# Shaping a minibinder against a RelE/ParE family toxin

We start with an 82-residue helical minibinder sitting against a type II toxin-antitoxin system RelE/ParE family toxin from Verrucomicrobiota. Every structure and outcome here is a computed prediction, and none has been measured.

The target: MAKKLVISEEAESDLEDIWDYIAMDSPLKADRFIDQLFRKCLDLSELDGVGRQRNELYQGLLSLPHKKFVIFFTREKSKVNIVRILRGSRDLDPLFEDG

The starting binder: QKPPEVDYSPAWAIMNQIRKDARDGKIKTEEELAAAAAEELNEVFGEGGEDDEEEVEKAKTRLYRFLMRLLRGFLLALRAAQ

The binder's D7 and Y8 hydrogen-bond to the backbone of L5 on a target strand. From the binder's first helix, W12 and M15 lean on the target's F38, while R19 and R23 reach its acidic side chains. The third helix adds F66, against the target's E12, L15 and F38, flanked by salt bridges from R62 and R69.

Each change is made in the binder and compared with the baseline, the best design up to that point.

## F74L

F74, in the third helix, rests against the target's D31. The F74L variant is predicted to bind more tightly than the starting design. Leucine only grazes D31, so perhaps a bulky ring beside that carboxylate costs more than it contributes. F74L joins the baseline.

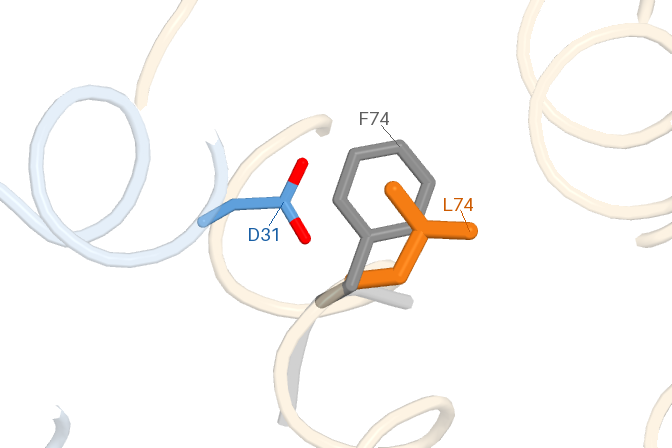
F74L beside the target's D31, with the old binder laid onto the new pose, the old side chain gray, the new one orange and target residues blue. In every panel, a dashed line is a polar contact in that particular model; some don't hold up in repeat predictions, and the text doesn't count them.

## D7E + Y8I

D7, in a loop, touches the target's K4 and bonds to its L5 backbone. Y8, in the first helix, covers the target's L5 through I7 and F38, and hydrogen-bonds to L5 and E12. We log D7E + Y8I, and predicted affinity worsens sharply. No reliable pose emerges, and either change could be disturbing the grip on the strand.

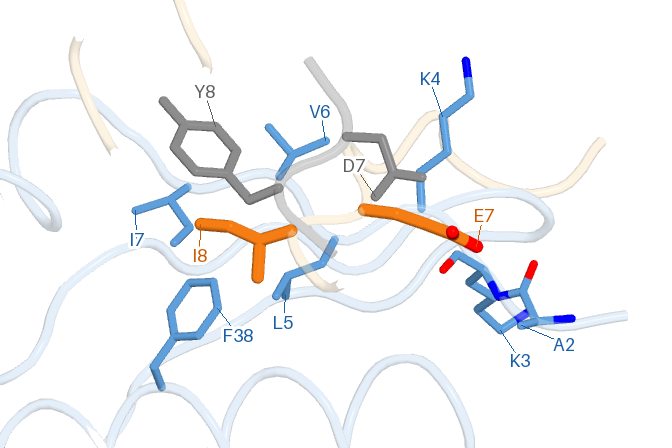
D7E + Y8I laid onto the earlier pose, near the target's A2 through I7 and F38.

## A11K + N16H

In the first helix, A11 touches the target's F38 and N16 brushes its D35. If you make A11K + N16H, predicted binding goes far down. The binder's placement becomes uncertain. A long, charged lysine may suit F38 poorly, though we cannot separate it from the histidine.

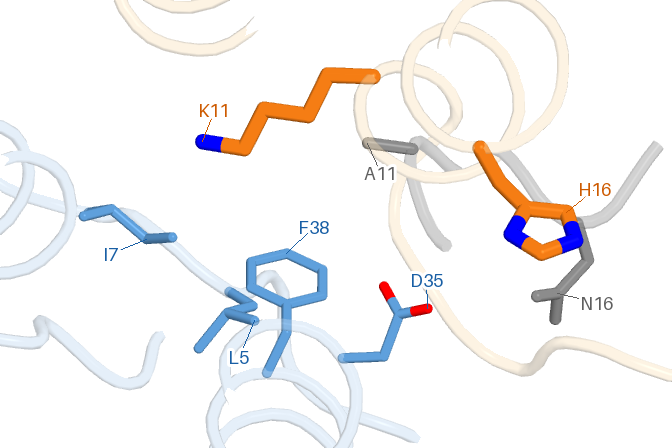
A11K + N16H near the target's L5, I7, D35 and F38.

## D7F

Here we change only D7, the contact with the target's K4 and L5. D7F is expected to lower affinity greatly. There is no trustworthy pose to inspect, but a phenyl ring cannot offer aspartate's hydrogen bond or its negative charge.

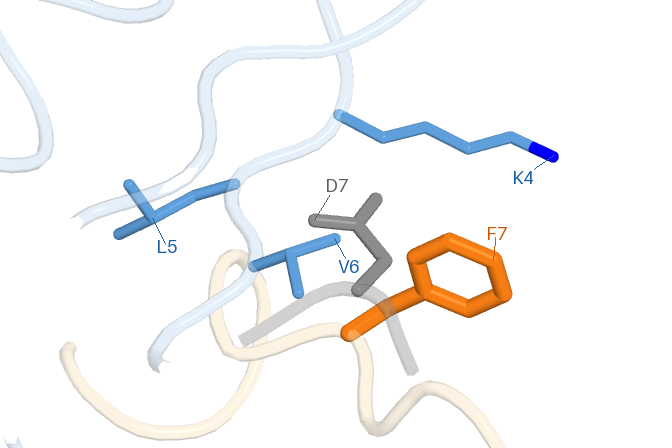
D7F beside the target's K4, L5 and V6.

## Y8L + A11Y

Both Y8 and A11 touch the target's F38, and Y8 also lies along the strand. With Y8L + A11Y introduced, the predicted verdict is severe impairment. The complex does not settle into a clear arrangement. Leucine lacks the hydroxyl that can reach the target's E12, and tyrosine may crowd the space alanine occupied.

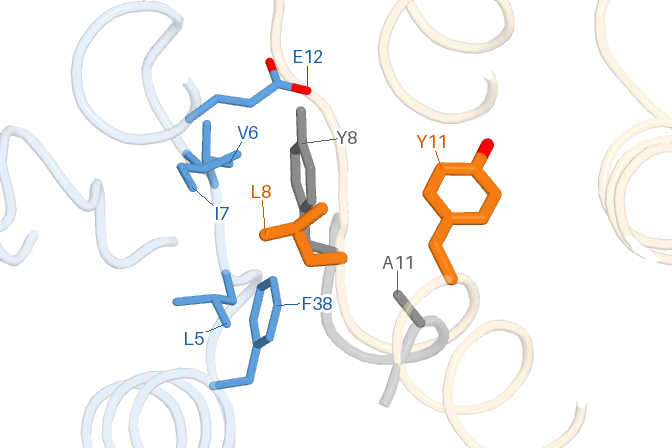
Y8L + A11Y near the target's L5, V6, I7, E12 and F38.

## W12Y + R65E

W12 hydrogen-bonds to the target's D35 and lies against F38, R39 and L42. R65, in the third helix, skims the target's E12. With W12Y + R65E, predicted binding holds about steady.

Tyrosine keeps tryptophan's contacts, which suggests that either ring with a hydrogen-bond donor can serve. E65 finds no lasting partner, and the binder's R69 no longer rests on the target's E16. We keep the baseline.

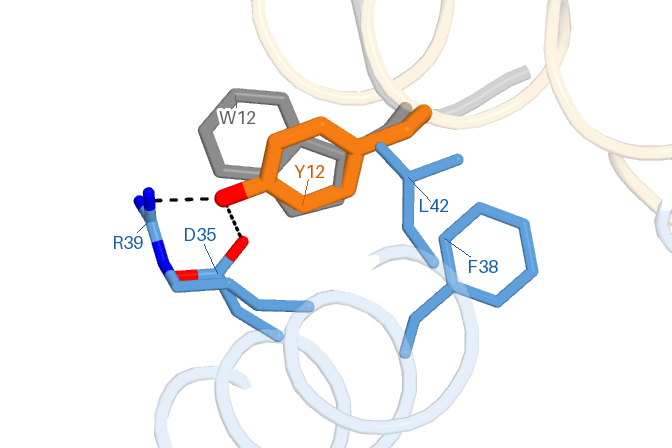
W12Y against the target's D35, F38, R39 and L42.

## D7E

This change keeps the charge of D7, beside the target's K4 and L5, and adds one carbon. The D7E variant is predicted to bind far less tightly than the baseline, and its pose is unresolved. Charge alone appears insufficient, and the backbone hydrogen bond probably needs aspartate's shorter reach.

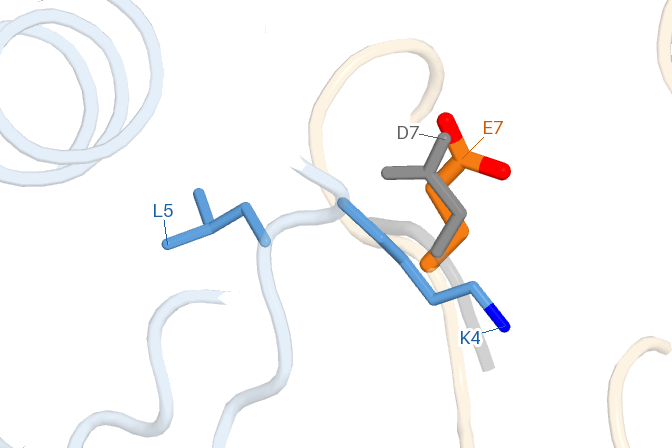
D7E beside the target's K4 and L5.

## F66V

F66 reaches from the third helix to the target's E12, L15 and F38. We log F66V, and predicted affinity worsens.

Valine holds no steady contact with the target. The binder's L70 now meets F38, while its A77 leaves the target's P27 and L28. The small side chain probably cannot span the surface the ring covered.

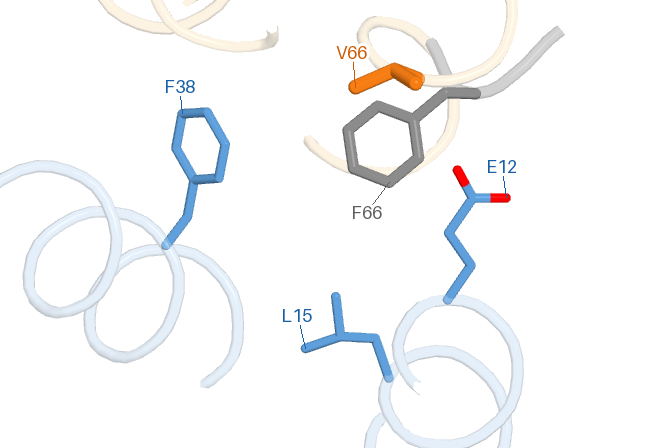
F66V facing the target's E12, L15 and F38.

## D7Q + G73W

D7 holds the target's K4 and L5, while G73, in the third helix, lies just within reach of its W19. If you make D7Q + G73W, predicted binding drops steeply. No dependable pose results. Replacing D7 may be enough to explain that, so we learn little about the tryptophan.

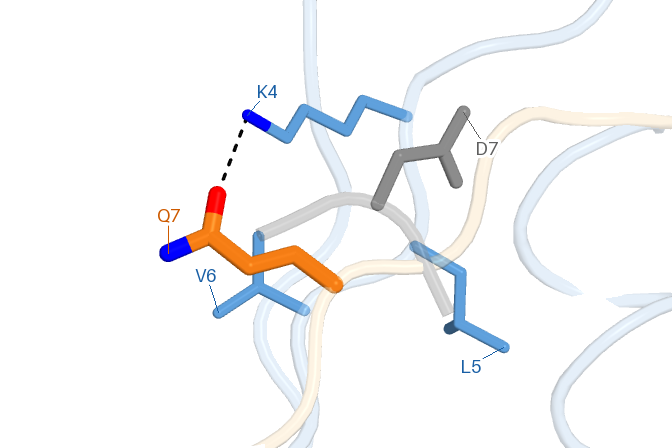
D7Q beside the target's K4, L5 and V6.

## Y8Q + G73K

Y8 links the target's strand to its E12 and F38, and G73 lightly touches its W19. Y8Q + G73K is expected to lower affinity greatly.

The pose shifts. Q8 keeps the backbone bond to L5 and adds one to the I7 backbone, but loses E12 and F38. K73 meets the target's E16 and W19 and forms a salt bridge with D20, while the binder's A11 and W12 give up contacts. The new polar bonds apparently do not repay the lost packing, though neither change is isolated.

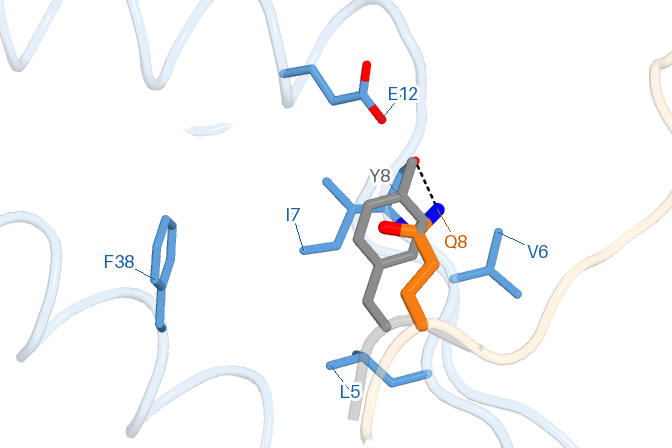
Y8Q near the target's L5, V6, I7, E12 and F38.

## A11N + L70A

A11 touches the target's F38, and L70, in the third helix, presses on its I34. With A11N + L70A introduced, the predicted verdict is a large improvement.

N11 still meets F38, while A70 only brushes the target's D31 and I34. The binder's M15 now contacts F38, and its R62 bonds to the target's I7 backbone, although its R19 loses a salt bridge with D31. Trimming position 70 may let the helices seat better, but this design cannot divide the credit. Both changes join F74L in the baseline.

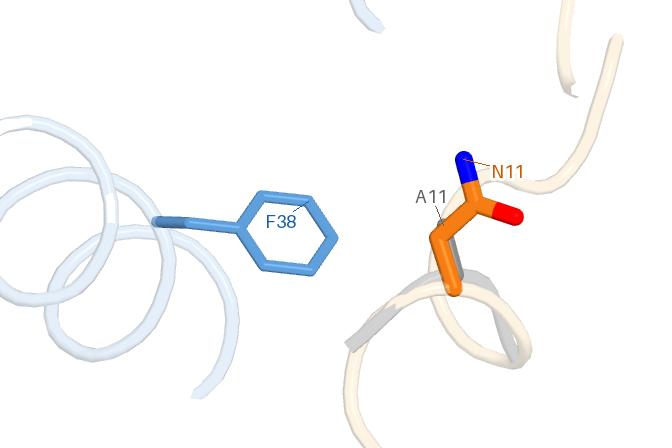
A11N beside the target's F38.

## A70I

A70 makes only light contact with the target's D31 and I34. With A70I, predicted binding weakens greatly. Isoleucine restores packing against I34, and the binder's R69 again rests on the target's E16, so lost contacts do not explain the result. Since N11 is still present, the small size of position 70 seems to matter in itself.

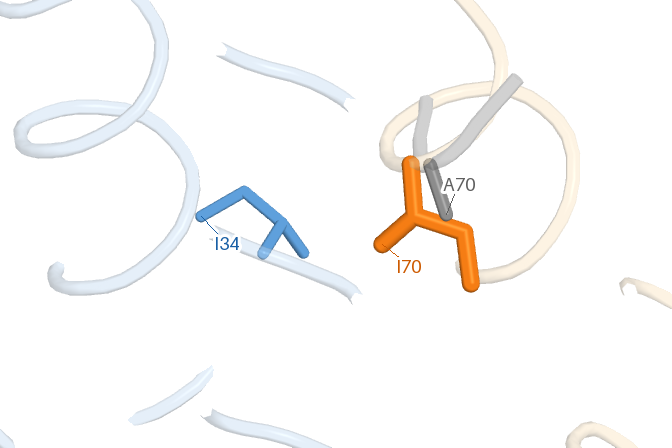
A70I against the target's I34.

## D7N

Asparagine keeps the shape of D7, at the target's K4 and L5, without the charge. The D7N variant is predicted to bind far less tightly than the baseline, and no firm placement emerges. Taken with D7E, this suggests the site needs both the carboxylate and its short length.

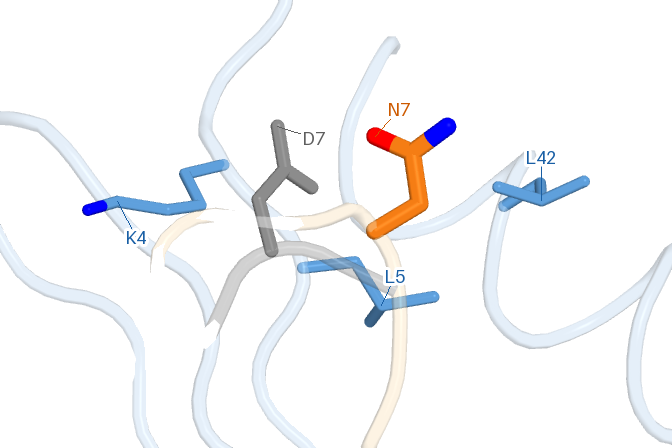
D7N with the target's K4, L5 and L42.

## A70M + L71M

These third-helix neighbors both graze the target's D31, and A70 also grazes I34. We log A70M + L71M, and predicted affinity worsens sharply. M70 reaches the target's I34 and F38, while M71 remains peripheral. Bulk at position 70 is again the likely problem, though M71 could contribute.

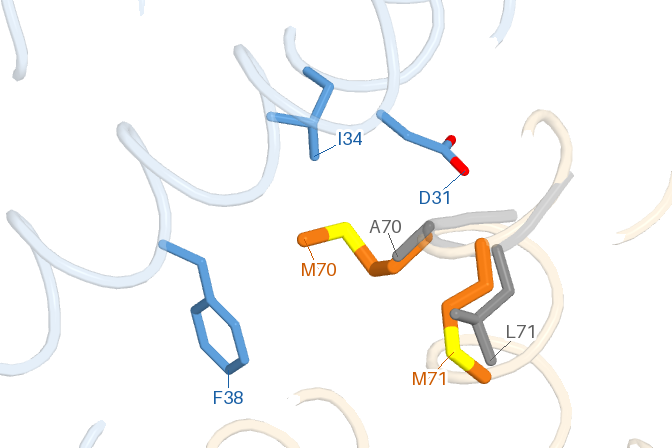
A70M + L71M near the target's D31, I34 and F38.

## D7N + R62K

D7 sits at the target's K4 and L5. R62 bonds to the target's I7 backbone, touches E9 and forms a salt bridge with E12. If you make D7N + R62K, predicted binding falls a long way, with no credible pose. Lysine has fewer hydrogen-bond donors than arginine, but D7N alone does similar damage, so its effect is hidden.

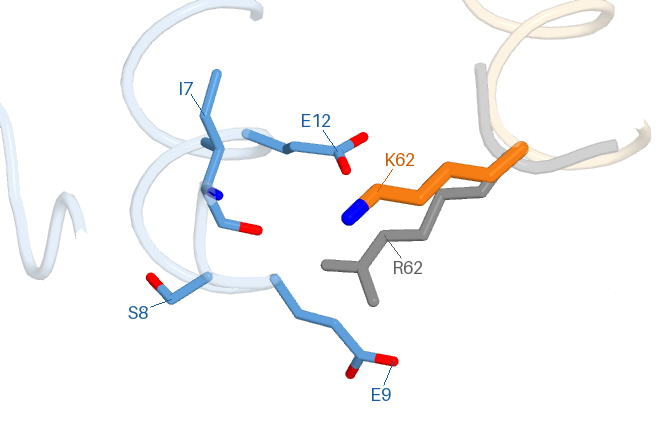
R62K laid onto the earlier pose, near the target's I7, S8, E9 and E12.

## D7N + A70M

We change D7, by the target's K4 and L5, together with A70, near its D31 and I34. D7N + A70M is expected to lower affinity greatly. The pose is again uncertain, and methionine gives no sign of making up for the missing carboxylate.

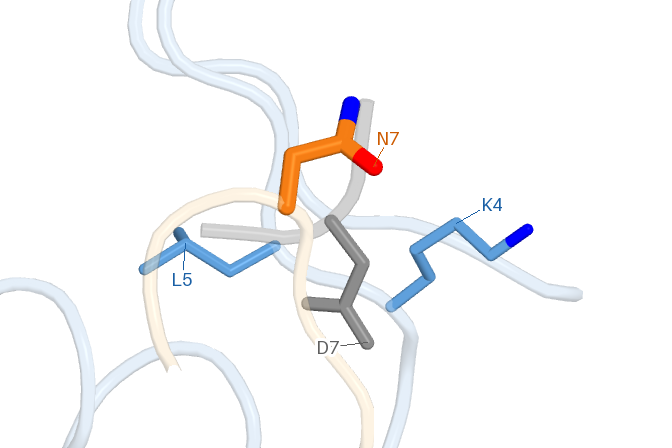
D7N beside the target's K4 and L5.

## F66L

In this baseline, F66 touches the target's I7 as well as E12, L15 and F38. With F66L introduced, the predicted verdict is severe impairment, and the binder has no well-defined position. Alongside F66V, this suggests the site wants a broad ring, and that being hydrophobic is not enough.

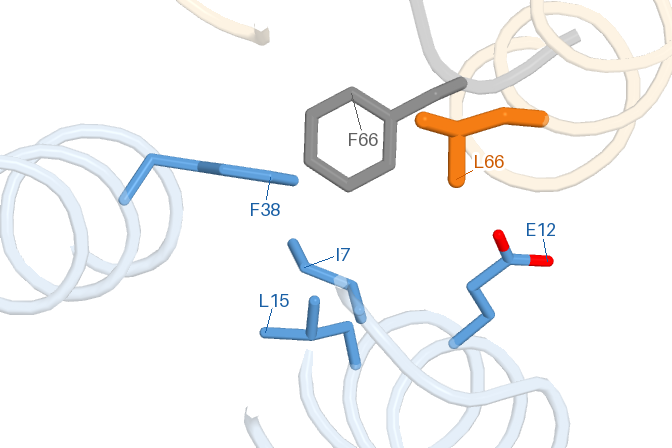
F66L near the target's I7, E12, L15 and F38.

## D7L + L74Y

D7 contacts the target's K4 and L5, and the backbone of L74 hydrogen-bonds to its D31. With D7L + L74Y, predicted binding weakens greatly. No convincing pose appears. Losing the aspartate could account for this, leaving the tyrosine's effect unknown.

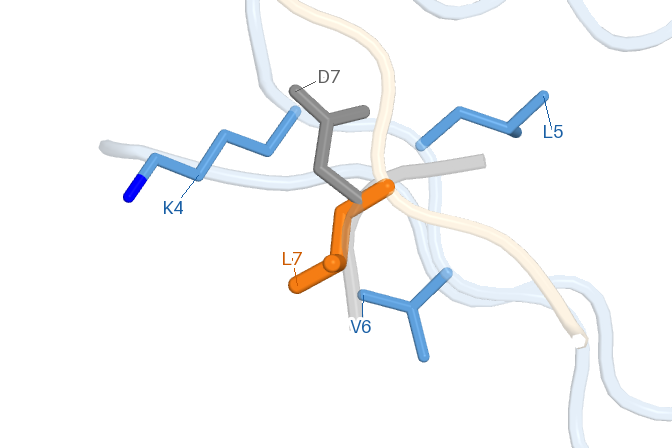
D7L beside the target's K4, L5 and V6.

## What this target wants

The best design carries A11N + L70A + F74L. It is predicted to bind far better than the start, with a confidently modelled interface.

Its sequence: QKPPEVDYSPNWAIMNQIRKDARDGKIKTEEELAAAAAEELNEVFGEGGEDDEEEVEKAKTRLYRFLMRALRGLLLALRAAQ

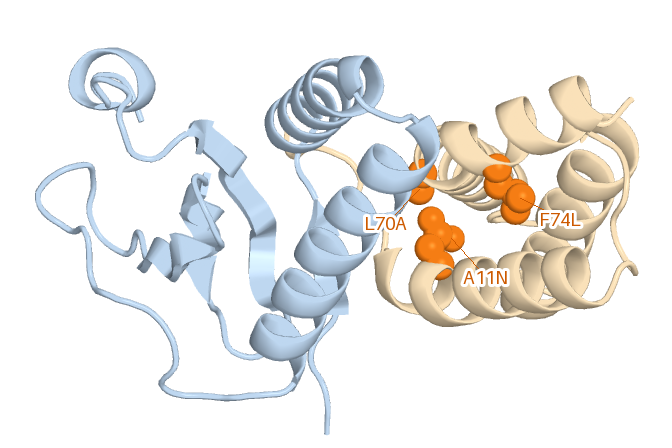
The final complex, with the target pale blue, the binder pale orange and side chains that differ from the start as orange spheres.

At the target's strand, the predictions favor aspartate at binder position 7, where even glutamate and asparagine fare badly. They also favor keeping Y8, although its replacements all come paired with other changes.

Around the target's F38, they favor phenylalanine at binder position 66 and an aromatic hydrogen-bond donor at 12, supported by M15. Asparagine fits at 11, though its own contribution is unknown. The binder's R19, R62, R65, R69 and R72 meet the target's acidic D35, E12, E16 and D20, but none is tested alone.

Near the target's D31 and I34, the predictions favor less bulk, with alanine at binder position 70 and leucine over phenylalanine at 74. They argue against replacing D7, shrinking F66 or filling position 70 for the sake of extra contacts.